The target is the nitrate reductase delta chain from *Desulfitobacterium*, in a sequence that may be only one domain of it: MNKKDVFCLLAYLLQYPQADWIDPEELRREAENWEEGDTRSRLNLFVDYLQSAPLNVLQENFVETFDFSKKTTLYLLYPQYGEEPKRVEVLQELIQEYQKAGLLIGQELPDYLPLVLEALSNVAIDRGRIILKPVYAGLQYLHDQLVKMNSPYALLLEVCLSSIHSLFGEIGGVTAT
The binder, a 63-residue minibinder, starts as: MTYEEYKEAGGPYLARRIDEAVAFFERIKDREALENFAEWLSNSTSPYGRAMYEILKDILAER

Here is the predicted structure of the unmutated complex.
Amino acid sequence: MNKKDVFCLLAYLLQYPQADWIDPEELRREAENWEEGDTRSRLNLFVDYLQSAPLNVLQENFVETFDFSKKTTLYLLYPQYGEEPKRVEVLQELIQEYQKAGLLIGQELPDYLPLVLEALSNVAIDRGRIILKPVYAGLQYLHDQLVKMNSPYALLLEVCLSSIHSLFGEIGGVTAT
Amino acid sequence: MTYEEYKEAGGPYLARRIDEAVAFFERIKDREALENFAEWLSNSTSPYGRAMYEILKDILAER
């Protein structure tokens, strides 16, 4: 499996659950194709979560996790900037980077994690680092908060961060300061 | 869940978040930037993304 393919899968799984979602058993079969064992295990555990409840409960869990909590939003710039003018500047810079890459981007604001992940799956390493730099602190914060609440979505963020480190290396390094 | 169920479940927190989003988009003077955000959100499948799209449509119609 191409390492960038994991970002497309994560982008799909981090969306609001819908009636036409892929069969969890098909996701489990796809997870079996991942070479890296920790990634495979975490994806299998997330498939277990998808099978643990009916669609309406999965939908309720999604909005309770990402829409009804300030700390665990999928809009990665929001925890740092809220709705301040600086966020607009960074959003516009991200749009320009997506456009330079020739990406057909839509459906959400540019700091929405599934959209960021879709972009990462389609760009060269250097451009991926440029895209990640402004949102990476928000991504780490989101993962930390999901772990604290014992969310099954923490599994997806663990795969996400592990894959980013494997493919792009260190981003920014600002957490050391 | 339906949009009405979503609003009820989110309660006062979601209402405040929506009010903040209105203030955020209203402060953006660049019409092209607002139109780009609206285009991006026009097909959103997330409940919050759809709410933001409606906000942007209203702001653009006023200008």
All structures and outcomes described here are computed predictions, and none has been measured in an experiment.

The first step makes a single mutation, aspartate 30 to leucine. Asp30 sits in the loop between the binder's second and third helices, where it only grazes the target's Gln92. The mutation is disfavored by the calculation, by a plain margin, and the starting design remains the incumbent. The model cannot place the leucine variant with confidence, so there are no new contacts to read. One possible reason is that leucine gives up a charge for a greasy side chain with little target surface to cover it.

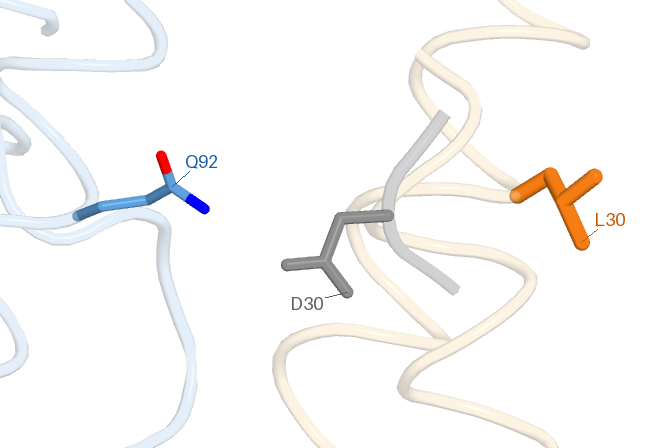
Aspartate 30 to leucine, laid onto the earlier design's pose beside the target's Gln92, with the old side chain in gray, the new one in orange and target residues in blue. Each close-up shows one of several predicted models, with close polar atoms joined by dashes; only those that persist from model to model count as bonds in the text.

The next step combines three mutations: alanine 9 to glycine, isoleucine 28 to threonine and leucine 41 to isoleucine. In the incumbent, Ala9 on helix 1 rests against the target's Phe68, Ile28 at the end of helix 2 covers the target's Val88, and Leu41 on helix 3 lies against the target's Glu108 and Leu109. Together the changes are predicted to impair binding, and the incumbent stays. No reliable placement comes out for this variant either. Two of the three mutations remove greasy surface, which may be part of the cost, but the step cannot say which one matters.

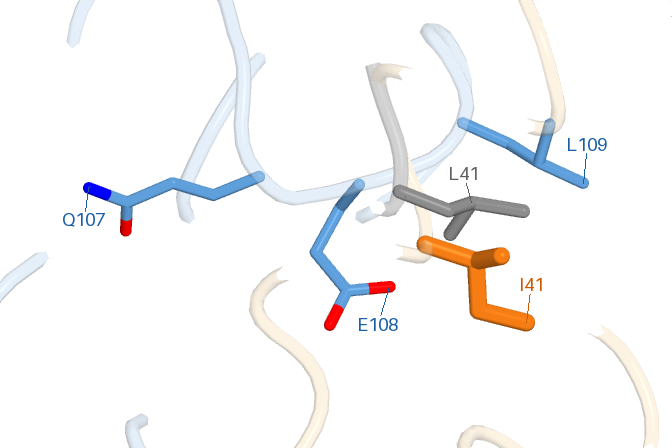
Leucine 41 to isoleucine, laid onto the earlier design's pose near the target's Gln107, Glu108 and Leu109.

Now tyrosine 6 becomes phenylalanine, arginine 27 becomes glutamate and aspartate 30 becomes glutamate. Tyr6, on helix 1, packs against the target's Val63, Asp67 and Phe68 and hydrogen-bonds to Asp67. Arg27, late in helix 2, uses its side chain to hydrogen-bond to the backbone of the target's Glu83, while Asp30 has its faint touch on Gln92. The triple variant is a poorer predicted binder than the incumbent, which is kept. Its position on the target is uncertain, so the new contacts are unknown. A likely contributor is the reversed charge at position 27, which would set one glutamate near another, the target's Glu83.

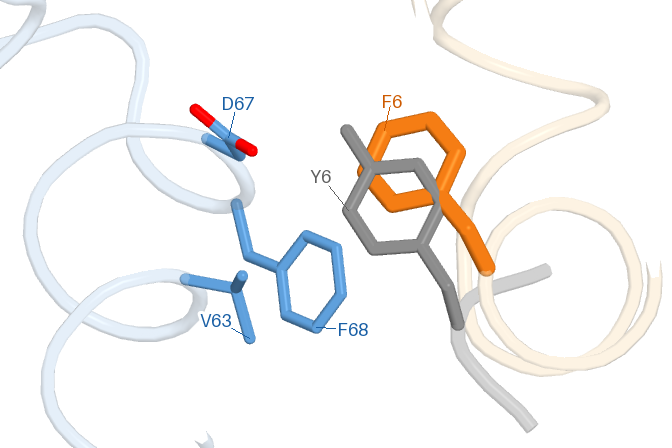
Tyrosine 6 to phenylalanine, laid onto the earlier design's pose near the target's Val63, Asp67 and Phe68.

Another triple follows: alanine 9 to arginine, alanine 21 to tyrosine and arginine 27 to serine. Ala9 again covers Phe68 of the target, Ala21 in the middle of helix 2 makes only slight contact with the target's Glu83, and Arg27 holds the backbone of that same glutamate. Predicted binding is weaker, and the incumbent survives. With no trustworthy placement, the individual effects stay hidden. Serine is short and uncharged, so it probably cannot replace what Arg27 does near Glu83.

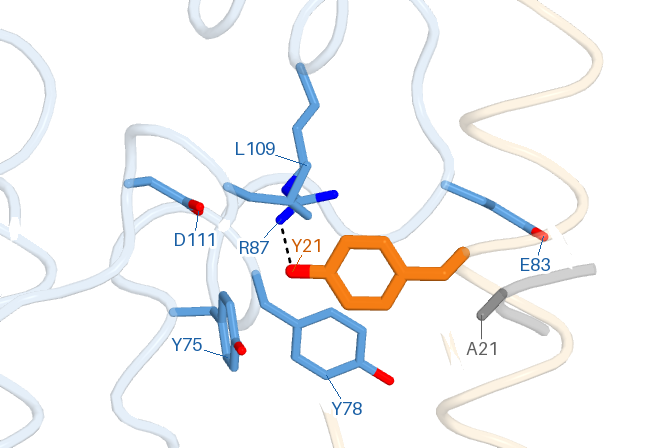
Alanine 21 to tyrosine, with the target's Tyr75, Tyr78, Glu83, Arg87, Leu109 and Asp111.

Position 21 is then changed alone, alanine 21 to glycine, still starting from an alanine that hardly meets the target's Glu83. This mutation is favored by the calculation, and by a large margin, so Gly21 is carried forward in a new incumbent. Glycine itself makes no steady contact with the target. What changes is the way the binder sits: Tyr13 on helix 2 now packs on the target's Tyr16, Phe62 and Asp67, while Met1 loses its backbone hydrogen bond to Tyr16 and its packing on Val63, and Tyr6 also leaves Val63. The gain is therefore indirect. Perhaps the smaller residue lets helix 2 settle differently, though the contacts alone do not prove it.

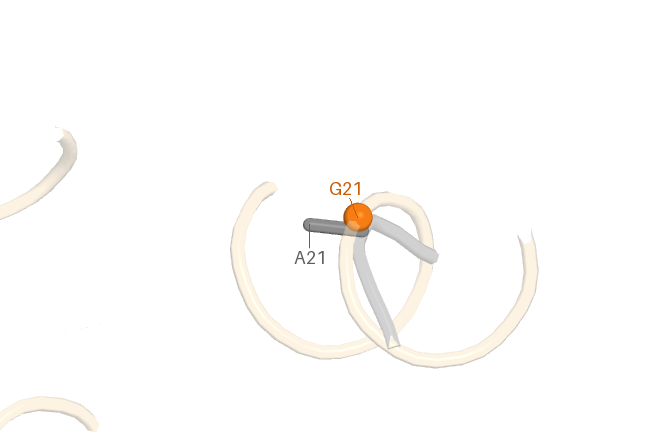
Alanine 21 to glycine, with the old binder laid onto the new pose and no target residue close enough to be drawn.

The following step is phenylalanine 37 to tyrosine, on helix 3. In the new incumbent, Phe37 packs against the target's Leu91, Gln92, Ile95 and Leu109, a mostly greasy surface. The tyrosine variant is a much poorer predicted binder, and the incumbent is unchanged. The model gives no dependable view of its contacts. The two side chains differ by one hydroxyl, so the likely trouble is a polar group placed among leucines and an isoleucine.

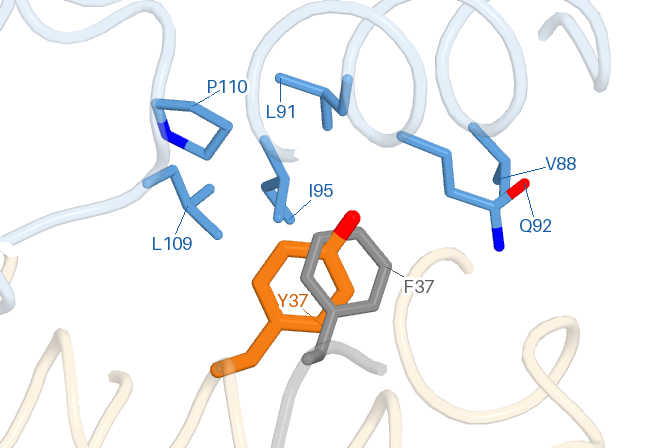
Phenylalanine 37 to tyrosine, with the target's Val88, Leu91, Gln92, Ile95, Leu109 and Pro110.

Three helix 2 mutations come next: arginine 17 to serine, phenylalanine 24 to arginine and phenylalanine 25 to valine. In the incumbent, Arg17 hydrogen-bonds to the target's Tyr75, forms a salt bridge with Glu108 and packs on Tyr112. Phe24 covers the target's Val88, Leu91 and Leu109, and Phe25 also reaches Leu109. The calculation strongly disfavors the combination, and the incumbent holds. The binder is now placed differently: Ser17 has only a weak touch on the target's Leu104, and neither Arg24 nor Val25 keeps steady contact. Putting a charge where Phe24 met greasy residues probably hurts, but the three effects cannot be separated.

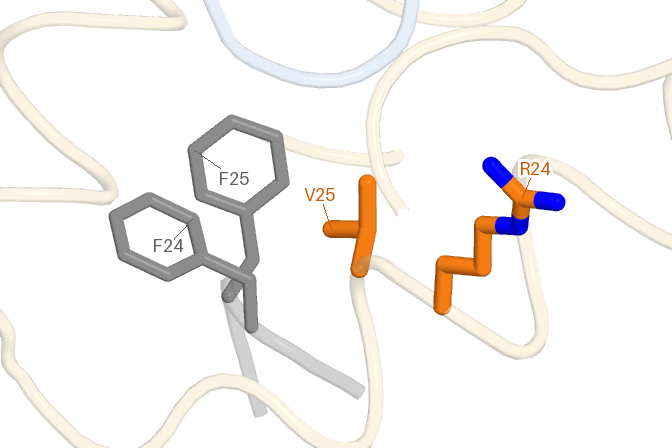
Phenylalanine 24 to arginine and phenylalanine 25 to valine, with the old binder laid onto the new pose and no target residue close enough to be drawn.

Leucine 41 to asparagine is tested by itself. Leu41, on helix 3, lies against the target's Glu108 in the incumbent. Predicted binding is far weaker with asparagine, so leucine is retained. Asn41 makes just a slight contact with the target's Gly106, and the damage spreads: Arg17 no longer packs on Tyr112, and Ser46 loses both its packing on Gln107 and its hydrogen bond to that residue's backbone. Asparagine is polar and offers less greasy surface, which is the probable reason.

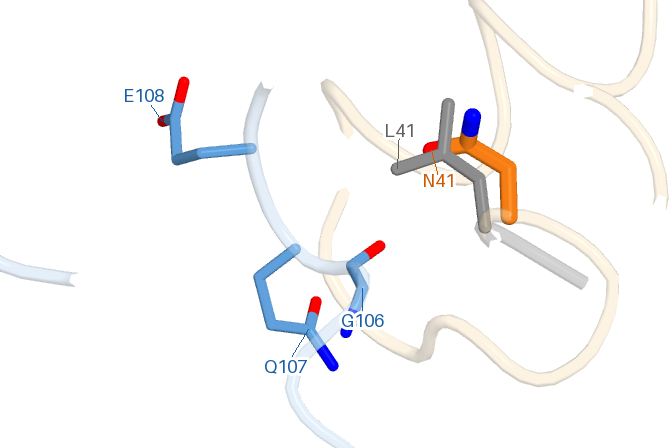
Leucine 41 to asparagine, with the target's Gly106, Gln107 and Glu108.

The next variant carries arginine 16 to glutamate, phenylalanine 24 to leucine and isoleucine 28 to alanine. Arg16, on helix 2, pairs with the target's Asp67 in a salt bridge and also packs on Phe68; Phe24 covers Val88, Leu91 and Leu109; Ile28 covers Val88. The result is predicted to impair binding severely, and the incumbent stands. Glu16 turns to the target's Lys70 and forms a salt bridge there, Leu24 moves to Glu83, Arg87 and Val88, and Ala28 keeps Val88. Met1 and Tyr3 pick up contacts around the target's Tyr16, but Tyr13 leaves Tyr16 and Phe62, and Arg17 leaves Tyr112. Glutamate finds a partner of opposite charge, yet it can no longer pair with Asp67, which may explain part of the loss.

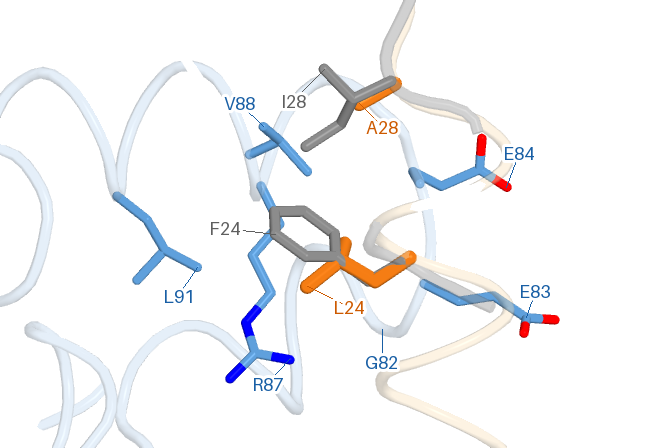
Phenylalanine 24 to leucine and isoleucine 28 to alanine, with the old binder laid onto the new pose near the target's Gly82, Glu83, Glu84, Arg87, Val88 and Leu91.

A further triple pairs valine 22 to lysine with leucine 41 to phenylalanine and serine 44 to alanine. Val22, on helix 2, has no steady contact with the target. Leu41 packs on Glu108, and Ser44, in the loop after helix 3, hydrogen-bonds to the target's Gln107 and packs on it. This combination is a better predicted binder, by a plain margin, and all three mutations join Gly21 in the new incumbent. Lys22 still touches nothing steadily, Phe41 now covers Gln107, Glu108 and Leu109, and Ala44 keeps only its packing on Gln107. Nearby, Trp40 gains the target's Pro110 and Ser46 a hydrogen bond to Gln107, while Arg16 no longer packs on Asp67. The broader aromatic surface at 41 is a plausible source of the gain, but the step does not isolate it.

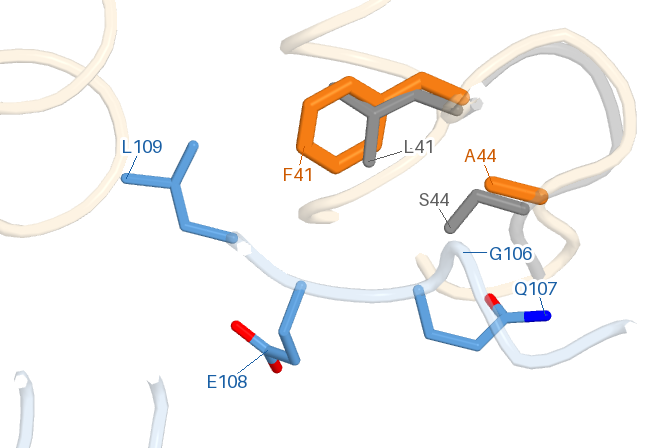
Leucine 41 to phenylalanine and serine 44 to alanine, with the target's Gly106, Gln107, Glu108 and Leu109.

From this incumbent, asparagine 36 becomes aspartate, phenylalanine 41 becomes tyrosine and threonine 45 becomes aspartate. Asn36, on helix 3, hydrogen-bonds to the target's Gln92; Phe41 makes the contacts just described; Thr45, in the loop, bonds to Gln107 through both backbone and side chain. The calculation sees essentially no difference, and the incumbent is kept. Asp36 and Asp45 preserve those hydrogen bonds, and Tyr41 stays on Gln107 and Glu108 while its side chain bonds to the backbone of Leu109. Small gains around Gln92, Val88 and Gly106 accompany lost packing by Tyr13 on Asp67 and by Arg16 on Phe68. Similar polar and aromatic character at the three sites probably accounts for the tie.

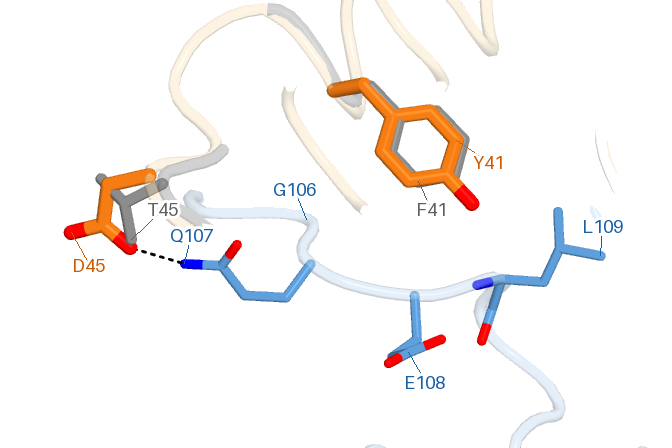
Phenylalanine 41 to tyrosine and threonine 45 to aspartate, with the target's Gly106, Gln107, Glu108 and Leu109.

Glutamate 20 to threonine is a single mutation on helix 2. Glu20 forms a salt bridge with the target's Lys70 but also lies close to Asp67, which carries the same charge as it does. Predicted binding is about level, so the incumbent remains. Thr20 has no steady contact with the target, and Ala33 gains packing on Gln92. Losing an attraction and a repulsion together may roughly cancel out.

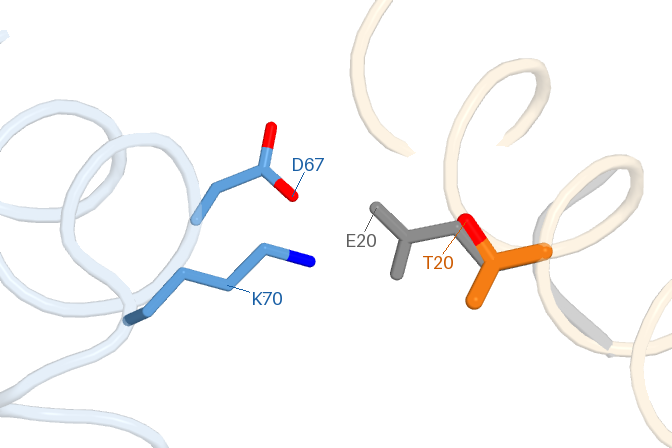
Glutamate 20 to threonine, with the target's Asp67 and Lys70.

Next, alanine 44 returns to serine. Ala44 packs on the target's Gln107. The serine version is neither favored nor disfavored to any clear degree, and alanine stays. Ser44 hydrogen-bonds to Gln107 and to the backbone of Gly106; Trp40 and Phe41 also gain contacts with Gly106 but give up Ile105 and Gln107 respectively. The new polar contacts are probably offset by that lost packing. The tie also suggests that alanine 44 adds little to the earlier triple's advantage, which leaves Lys22 and Phe41 unseparated.

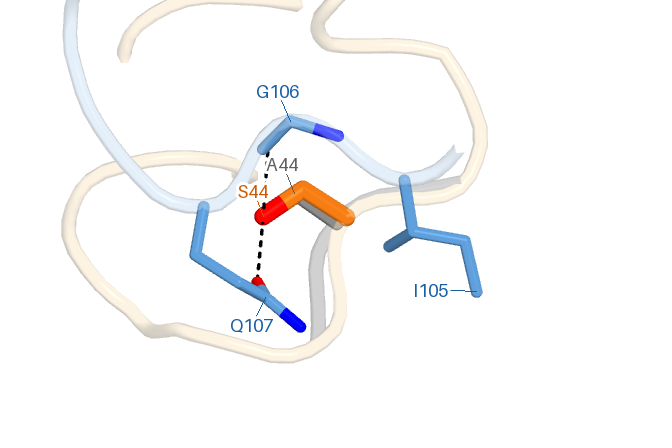
Alanine 44 to serine, with the target's Ile105, Gly106 and Gln107.

The step after that is tyrosine 13 to methionine. Tyr13, on helix 2, packs on the target's Tyr16, Phe62, Val63 and Asp67. Methionine is predicted to impair binding, by a plain margin, and the incumbent keeps its tyrosine. Met13 touches the same four residues, so the contacts do not explain the loss; the missing aromatic ring is one candidate.

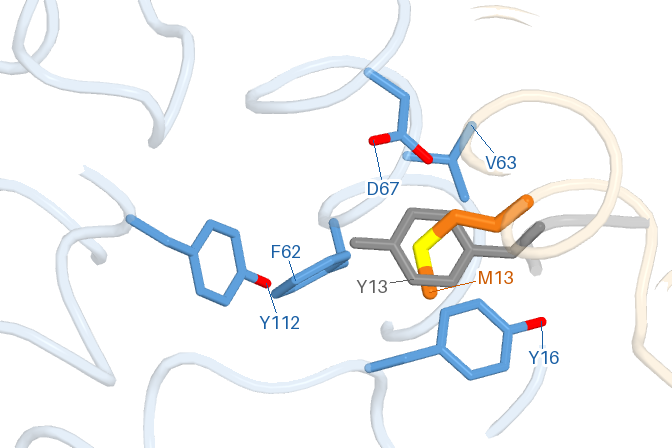
Tyrosine 13 to methionine, with the target's Tyr16, Phe62, Val63, Asp67 and Tyr112.

Threonine 45 to phenylalanine revisits the loop, where Thr45 bonds to Gln107 through backbone and side chain. The outcome is another near tie, and threonine is retained. Phe45 keeps the backbone hydrogen bond and packs on Gln107 where the side-chain bond used to be. One kind of contact seems to make up for the other.

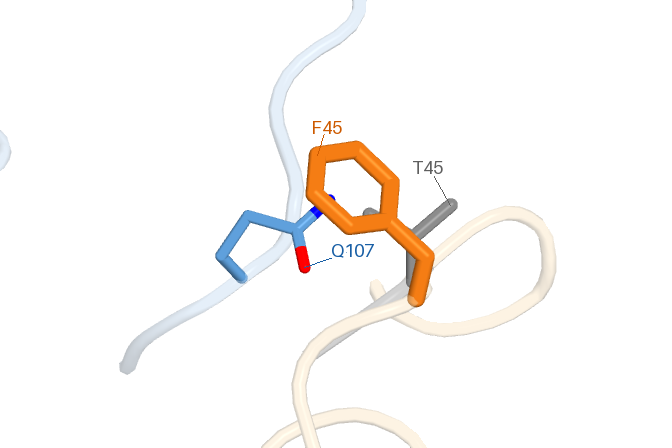
Threonine 45 to phenylalanine, with the target's Gln107.

One more triple changes arginine 17 to methionine, phenylalanine 24 to asparagine and asparagine 36 to lysine. Arg17 serves Tyr75, Glu108 and Tyr112 of the target, Phe24 covers Val88, Leu91 and Leu109, and Asn36 bonds to Gln92. The variant is a far poorer predicted binder, and the incumbent is not replaced. Its placement is too uncertain to give contacts. Methionine cannot form Arg17's salt bridge, a likely share of the cost, though the other two changes may matter as much.

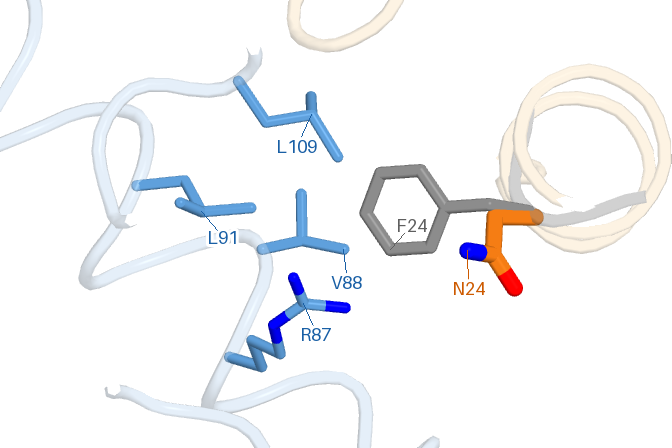
Phenylalanine 24 to asparagine, laid onto the earlier design's pose near the target's Arg87, Val88, Leu91 and Leu109.

The overall best is therefore the incumbent with glycine 21, lysine 22, phenylalanine 41 and alanine 44, predicted to bind far better than the starting design: MTYEEYKEAGGPYLARRIDEGKAFFERIKDREALENFAEWFSNATSPYGRAMYEILKDILAER

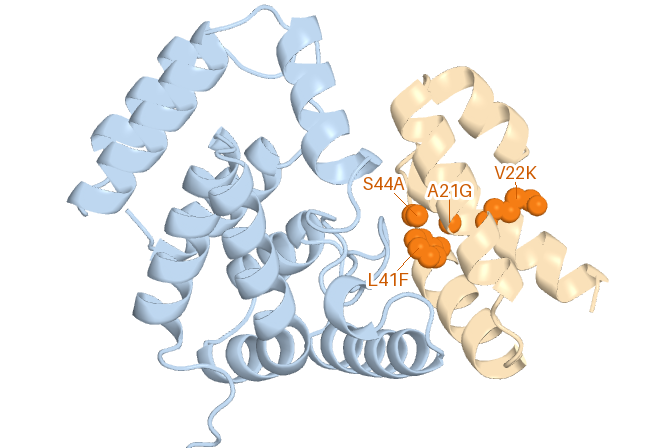
The whole final complex, with the target in pale blue, the binder in pale orange and the side chains that differ from the start as orange spheres.

For this target, the predictions favor a greasy, aromatic center flanked by well-placed charges. Phe37 should stay phenylalanine against Leu91, Ile95 and Leu109, since even tyrosine is strongly disfavored. Phe24 faces the same region, and arginine, leucine and asparagine there all appear in much weaker variants, though always with other changes. Position 41 wants a broad side chain: phenylalanine belongs to a favored combination, tyrosine to a tied one, and asparagine alone is costly. Trp40 packs widely, but it is never varied. Tyrosine suits position 13 better than methionine.

On helix 2, arginines at 16 and 17 match the target's Asp67 and Glu108; replacing them coincides with large losses, always in combination. Glycine at 21 is the clearest single gain, even though it touches nothing. The loop facing Gln107 is more forgiving, with alanine or serine at 44 and threonine or phenylalanine at 45 predicted to be nearly equal, and position 20 accepts threonine as well as glutamate. The main things to avoid are polar or charged groups in the greasy center and the loss of the helix 2 arginines.